# Shaping a nanobody against a Nitrospirota DNA-binding protein

The target is a DNA-binding protein from Nitrospirota, possibly a single domain of it, and the binder is a nanobody. Every structure here is computed rather than measured, as is every verdict on whether binding rises, falls or holds.

Target: MTDNLKIRTAVIFAFFLLLSPFSSAYAESDIKEGYDENTEITIKGTVTEIIHVKRGPVILRVKTSGKSYTVVTAPHRYLSGEAITFNTDSLMEITGSKYFGRDGNLYIIGRQIKDLTTGKTIMLRDSSCKPLWRNHRMHDRRLP

Starting design: EVQLVESGGGLVQAGGSLRLSCVASGITSDALFGAWYRQPPGNERDWVATIVIGAIDYADSVKGRFTVSRDNAKNTLYLQMNSLEPEDTATYYCWDLLKRIWGQGTLVTVSS

The two are predicted to dock like this:
């Protein structure tokens, strides 16, 4: 029965991980592109600035009570394909992986954005926290 | 105060490989928000790749041949360029997306 094999595999797997940790860390980081589920938070705040990086992601500045976050959303081509736009002064609920930058700023790698002004929910990453623009199963692209 | 310095350029035969580095210096620098651009001789600066935490992307012309990566301990961005073509000849620059500063550039020449 597989139960005994699972127990022995878990022991061997744990020992193997202690011997080869660098390979696992690199592969996981590459797939999730820096997203860390253990740092996930949800914030509610107002969009104060939208930074359109040429050939890069759309970045939002979001102000909460006393804090400002720099939110990394998705590449322009993904957002355009999904007909997603952002507006300043929009109230948003953002779920994502929090990161403290060397520059002293707070960053969030966005997974889900609820635009509380329009009622629209925007998905940026799947249930495994992988970017949707790299997922083989893409969102519906029937756009106006 | 914040500076970006590219290195690793040089002369390489078509089909060859090079790895470029971009070292970010200064107390507040963060190489996590970078991009690579290139400027072919006599032409405008063209986007090559973006390496932003959570949002890596490539120009169509380099997909599958170029790979961006980073080393947080060294505050360094890399551009691995494989299967180089003469059309890849350019000065390569790194760019900090948030601080909006350019590096000084490193020249890559791909000979046929």

Residues are numbered sequentially along each chain, without an antibody numbering scheme.

The nanobody starts with its three binding loops against the target's strands. In CDR1, L32 rests on target Y99, and F33 on target V72 and Y107. In CDR2, V52 meets target P57 and V72, I53 meets target Y99 and I109, and D57 forms a salt bridge with target R77. In CDR3, L97 lies against target V53. The framework reaches target R55 and R102.

Each candidate is made from the best design so far and compared with it.

## R to E at position 100

Is this CDR3 mutation predicted to enhance affinity, reduce it or be neutral?

Result: Neutral, and it is not kept. Binder R100 only grazes target I51, and glutamate makes no lasting contact. The position is probably too peripheral for a charge reversal to matter.

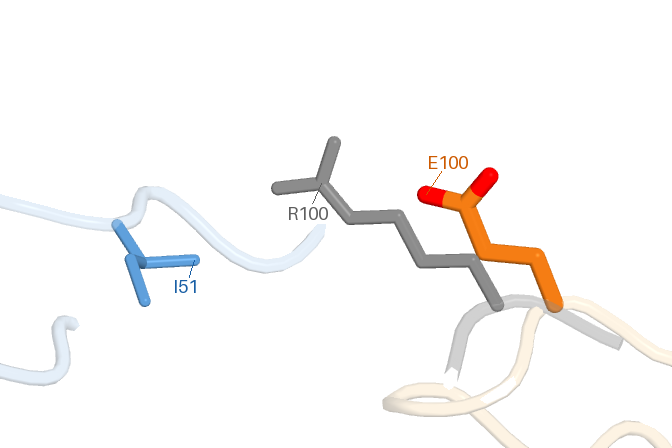
R to E at position 100 beside target I51, with the old side chain gray, the new one orange and target residues blue. Each close-up shows one of several predicted models, with close polar atoms joined by dashes; the text goes by what most predictions agree on, which may be fewer bonds.

## V to G at position 52

Is this CDR2 variant worth pursuing for binding?

Result: No, it is predicted to bind worse and is dropped. No reliable pose emerges. Glycine has no side chain to replace valine against target P57 and V72, so it probably leaves a gap and loosens the loop.

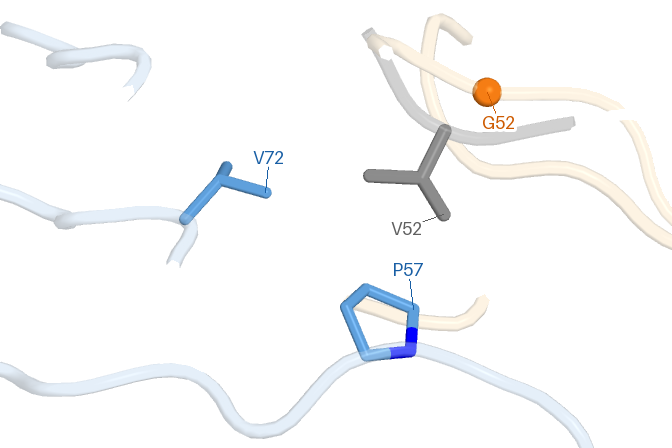
V to G at position 52, with target P57 and V72.

## I to S at position 53, I to R at 56, D to S at 57

Suppose CDR2 carried these mutations. Would the nanobody become a poorer binder?

Result: Yes, a poorer one by prediction, and it is set aside. Its placement is uncertain. Serines remove the nonpolar bulk facing target Y99 and I109 and the acid paired with target R77. Arginine replaces binder I56, whose backbone hydrogen-bonded to target E33 and R134. No single mutation can be blamed.

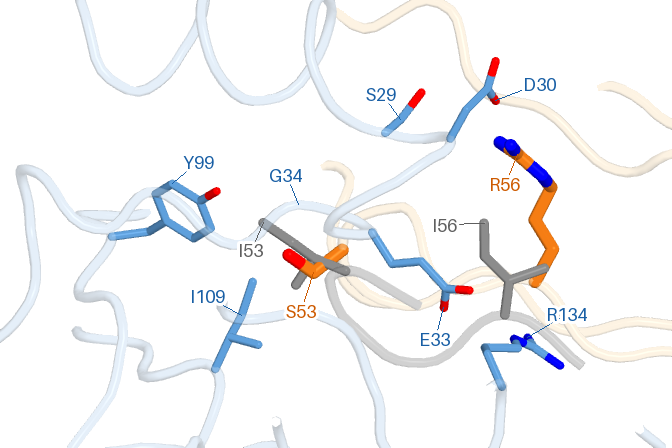
I to S at position 53 and I to R at 56, with target residues including E33, Y99, I109 and R134.

## A to K at position 55

Does this CDR2 mutation weaken the binder's hold?

Result: No, the modelled hold is about the same, and alanine stays. The pose shifts, and the position trades target P57 for E33 and R134, placing like charges together at the latter. Binder D30 gains a hydrogen bond to target D103 and binder L98 reaches target T70, but binder G54 loses its backbone bond to target E33. Gains and losses seem to cancel.

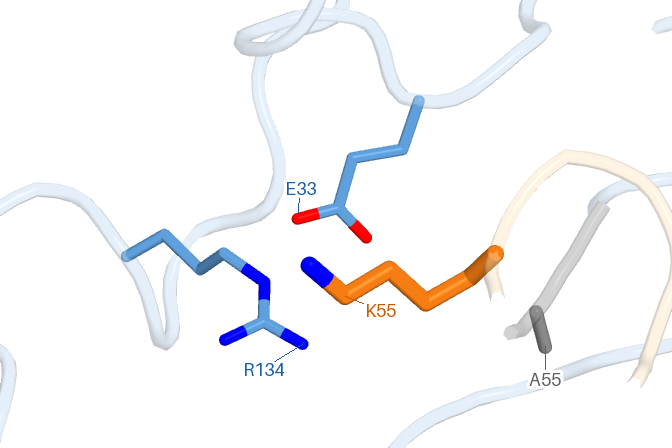
A to K at position 55 near target E33 and R134, with the old binder laid onto the new pose.

## L to Y at position 32

In what direction, if any, would this CDR1 mutation move binding?

Result: Predicted binding stays put, so leucine remains. Both side chains lie against target Y99. The aromatic ring apparently fits but finds no new partner.

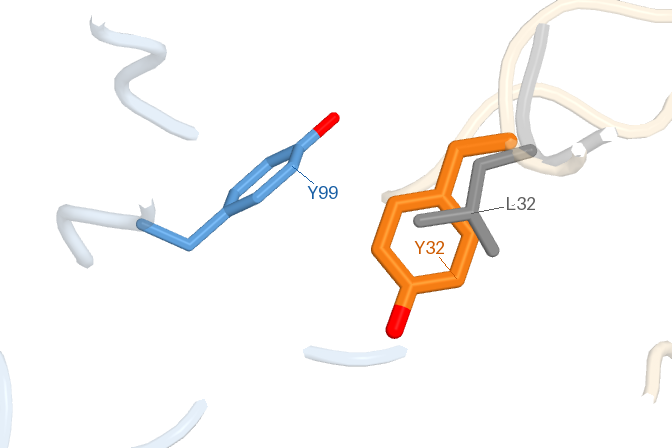
L to Y at position 32, with target Y99.

## F to E at position 33, I to L at 56, R to N at 100

Does this variant gain or lose affinity?

Result: It loses a great deal of predicted affinity and is discarded. No dependable pose is found. Putting a charge where binder F33 covered target V72 and Y107 is a plausible cause, since burying an acid is costly. However, the mutations beside target E33 and I51 come with it, so this remains an inference.

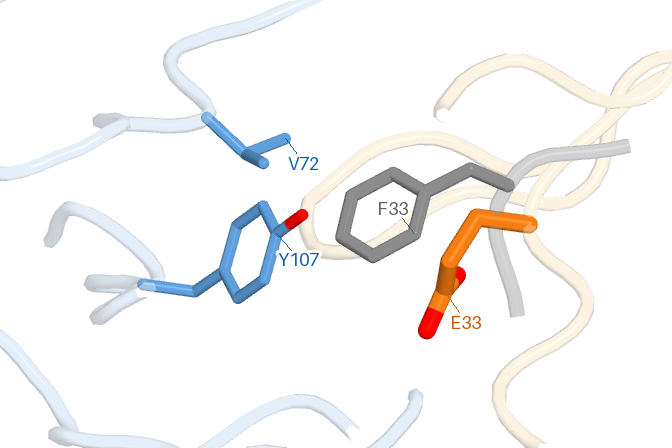
F to E at position 33 near target V72 and Y107, with the variant laid onto the earlier design's pose.

## S to R at position 29, D to E at 30, T to D at 50

Would you class this set as enhancing, reducing or neutral for affinity?

Result: Strongly reducing, as computed, and it is not kept. The model cannot place it reliably. Binder S29 had no stable contact, while D30 and T50 hydrogen-bonded to the backbone of target R102 and R55, respectively. Longer or newly charged side chains may disturb those bonds, but their effects cannot be separated.

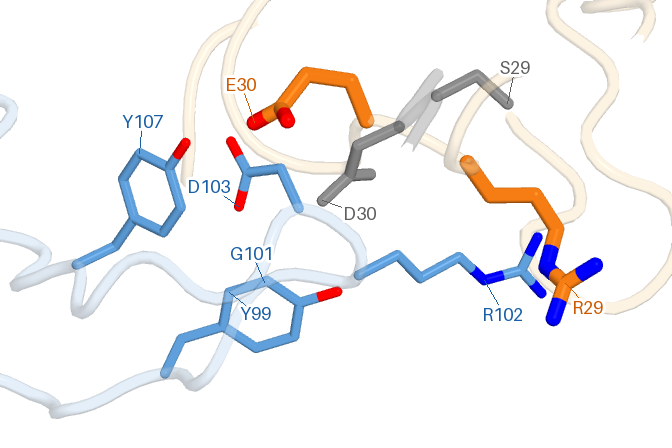
D to E at position 30 and S to R at 29 near target R102, D103 and Y107, with the variant laid onto the earlier design's pose.

## I to E at position 56, D to E at 57, L to K at 97

Is this combination worth taking further?

Result: No, it is expected to bind far worse, and its pose is unresolved. An acid replaces binder I56 beside acidic target E33, the partner of target R77 lengthens, and a charge replaces binder L97 against nonpolar target V53. Any of these could contribute.

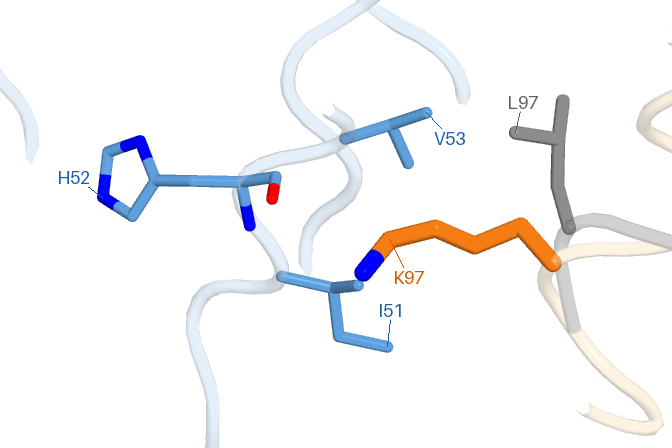
L to K at position 97 near target I51, H52 and V53, with the variant laid onto the earlier design's pose.

## D to S at position 30

With serine at this CDR1 position, would the nanobody be a poorer binder?

Result: No, a better one by prediction, and it becomes the best design so far. Binder D30 hydrogen-bonded to the backbone of target R102 but sat close to the like charge of target D103. Serine makes no persistent contact, so relieving repulsion appears to be worth more than the lost bond.

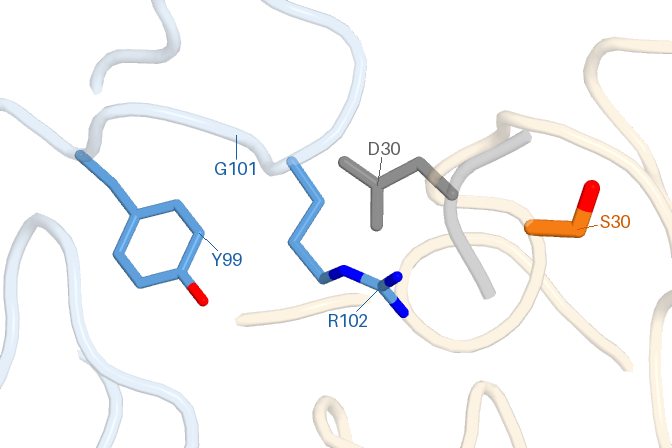
D to S at position 30, with target Y99, G101 and R102.

## S to K at position 29

Does lysine here in CDR1 loosen the hold on the target?

Result: Yes, the predicted hold is reduced, and serine stays. Binder S29 now brushes target D103 and Y107. Lysine presses on target R102 and D103, and the pose shifts. Its charge may suit the aspartate, but perhaps not the neighbouring arginine.

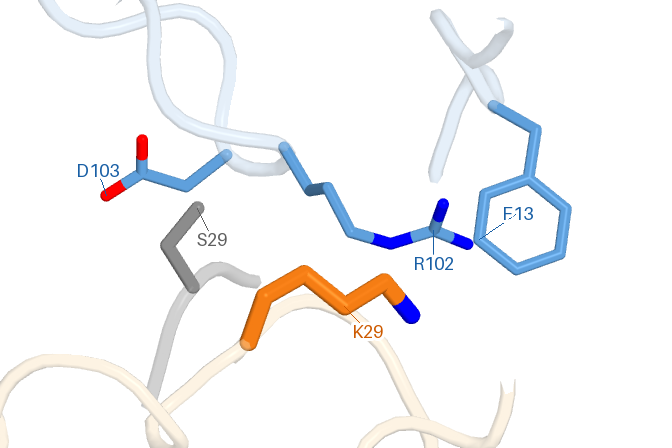
S to K at position 29 near target R102 and D103, with the old binder laid onto the new pose.

## S to Q at position 29

Which way, if any, would glutamine move binding?

Result: Neither way in the prediction, so it is not adopted. Glutamine lies along target G101, R102, D103 and Y107, far more contact than serine makes. A long neutral side chain seems tolerated, but the contacts don't explain why it gains nothing.

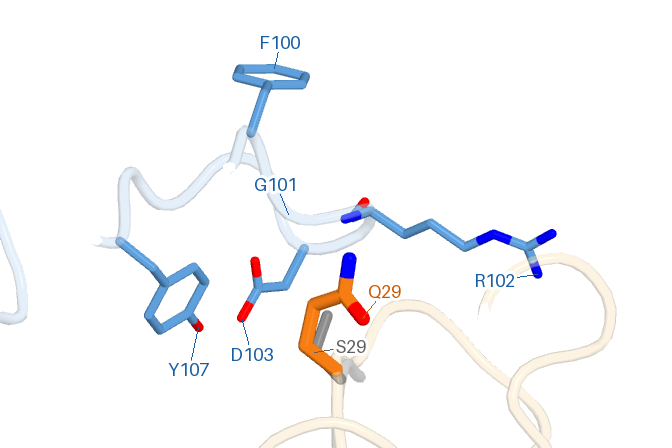
S to Q at position 29, with target G101, R102, D103 and Y107.

## D to W at position 57

Does this CDR2 variant gain affinity or lose it?

Result: It gains greatly in predicted affinity and becomes the best design so far. The salt bridge with target R77 gives way to tryptophan lying against target G56, P57, P75 and R134. The pose shifts, and binder A55 leaves target P57. Prolines pair well with aromatic rings, and covering them probably repays more than a salt bridge that competes with water.

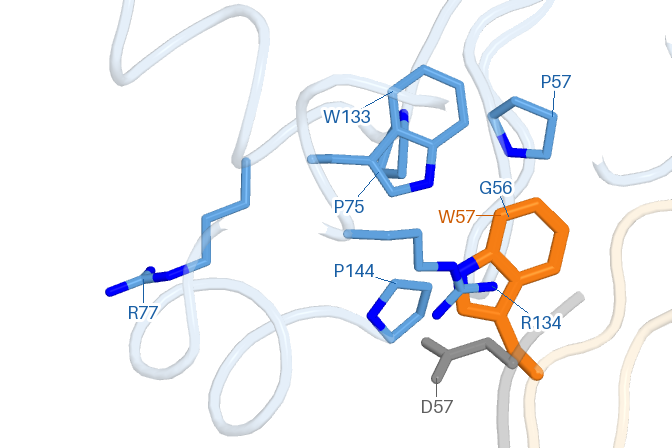
D to W at position 57, with target residues including G56, P57, P75, R77 and R134.

## V to T at position 52

Is this CDR2 mutation enhancing, reducing or neutral for affinity?

Result: Sharply reducing in the model, so valine stays. Threonine keeps target P57 but loses V72. As the pose shifts, binder L32 and I53 reach target Y107, while L32 leaves target Y99 and binder T50 loses its bond to target R55. Threonine has nearly valine's shape, which suggests that its hydroxyl is unwelcome on this nonpolar patch.

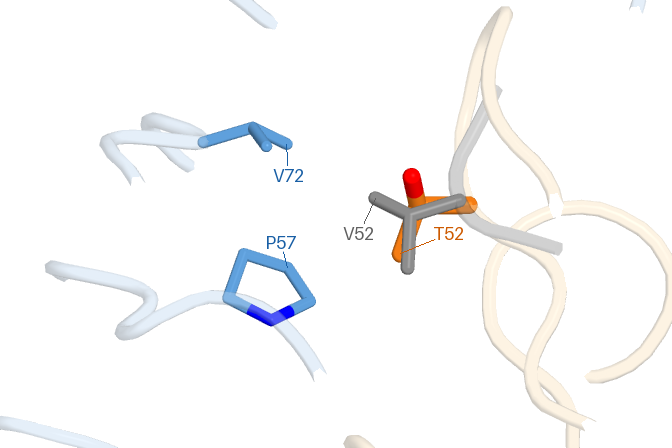
V to T at position 52, with target P57 and V72.

## T to F at position 50, V to F at 52, G to D at 54

Are these CDR2 mutations worth pursuing?

Result: No, predicted binding is far worse, and they are dropped. Binder F50 trades the hydrogen bond to target R55 for contact with target P57 and I59. Binder F52 moves off target P57 to cover V72, Y107 and I109, while position 54 still only skims the target. The pose shifts, bringing binder W47 to target G56 and W57 to target A74, but pulling binder L32 from target Y99 and F33 from target V72. The rings may crowd the interface, though neither is tested alone.

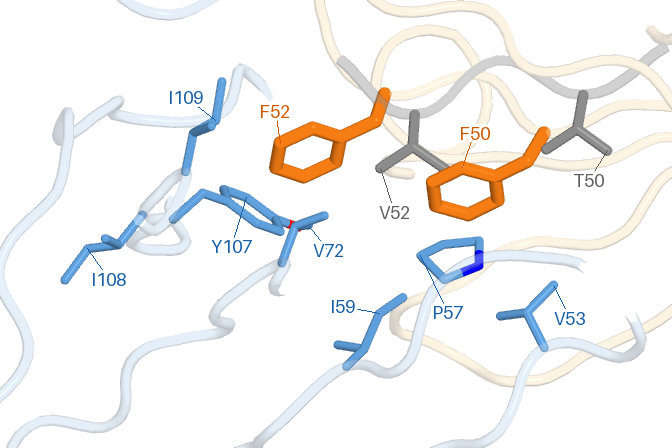
V to F at position 52 and T to F at 50, with target residues including P57, I59, V72, Y107 and I109.

## L to I at position 32

Suppose CDR1 had isoleucine here. Would binding suffer?

Result: Yes, it is predicted to, and leucine stays. Isoleucine keeps target Y99 and adds G101, so lost contact is no explanation. Branching next to the backbone, which both leucine and tyrosine lack, may suit this loop poorly.

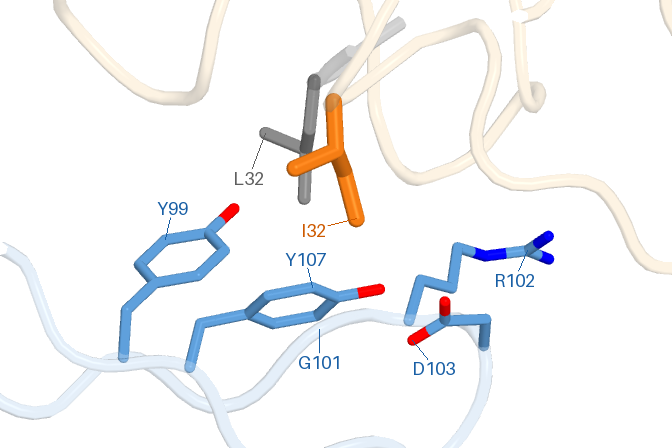
L to I at position 32, with target residues including Y99, G101 and Y107.

## T to G at position 28, A to N at 31, L to I at 97

Do these mutations reduce the binder's hold?

Result: No, the computed hold becomes firmer, and all are kept. Position 28 still grazes target D103, position 31 has no settled contact, and position 97 stays on target V53. Elsewhere, binder S30 takes over from I27 against target D103, and binder L32 gains target Y107. CDR1 may settle differently, but no one mutation can take the credit.

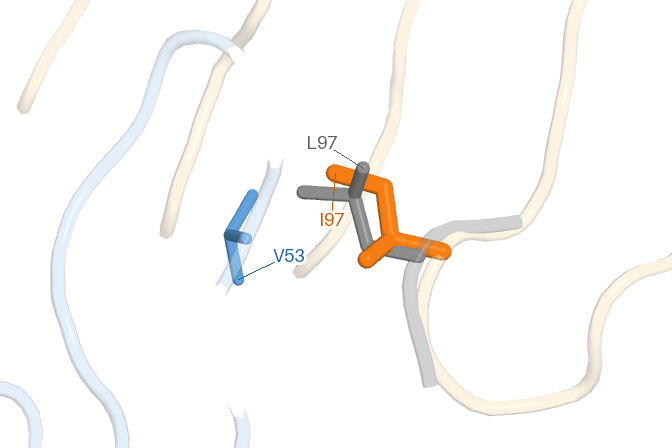
L to I at position 97, with target V53.

## The final design

The best design overall carries G28, S30, N31, W57 and I97. It is predicted to bind far better than the start, and its interface is modelled with confidence.

Final design: EVQLVESGGGLVQAGGSLRLSCVASGIGSSNLFGAWYRQPPGNERDWVATIVIGAIWYADSVKGRFTVSRDNAKNTLYLQMNSLEPEDTATYYCWDILKRIWGQGTLVTVSS

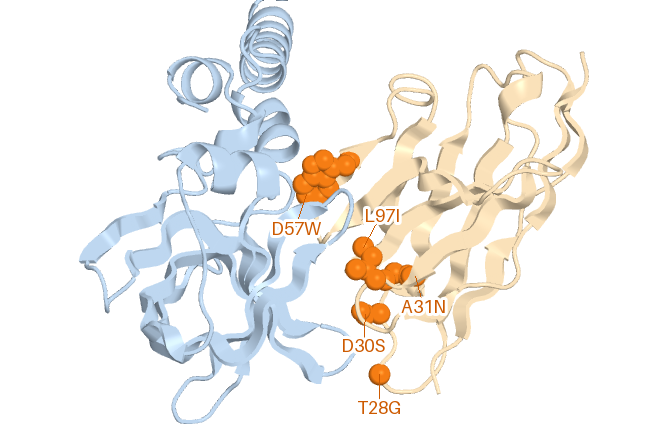
The final complex, with the target pale blue, the binder pale orange and side chains that differ from the start as orange spheres.

## What this target wants

The predictions favor nonpolar side chains that fit closely. Tryptophan at binder position 57, covering target P57 and P75, gives the largest gain. Valine at 52 suits target P57 and V72, where glycine and threonine both do worse. Position 32 accepts leucine or tyrosine better than isoleucine.

Binder F33 on target V72 and Y107, I53 on target Y99 and I109, and I97 on target V53 also carry the interface, along with T50's hydrogen bond to target R55. These positions change only in combinations, so their preferences are less certain.

Near target R102 and D103, the predictions favor neutral side chains, so avoid aspartate at binder position 30 and lysine at 29. They also discourage adding charge or much bulk to the nonpolar centre, although that evidence comes from grouped mutations.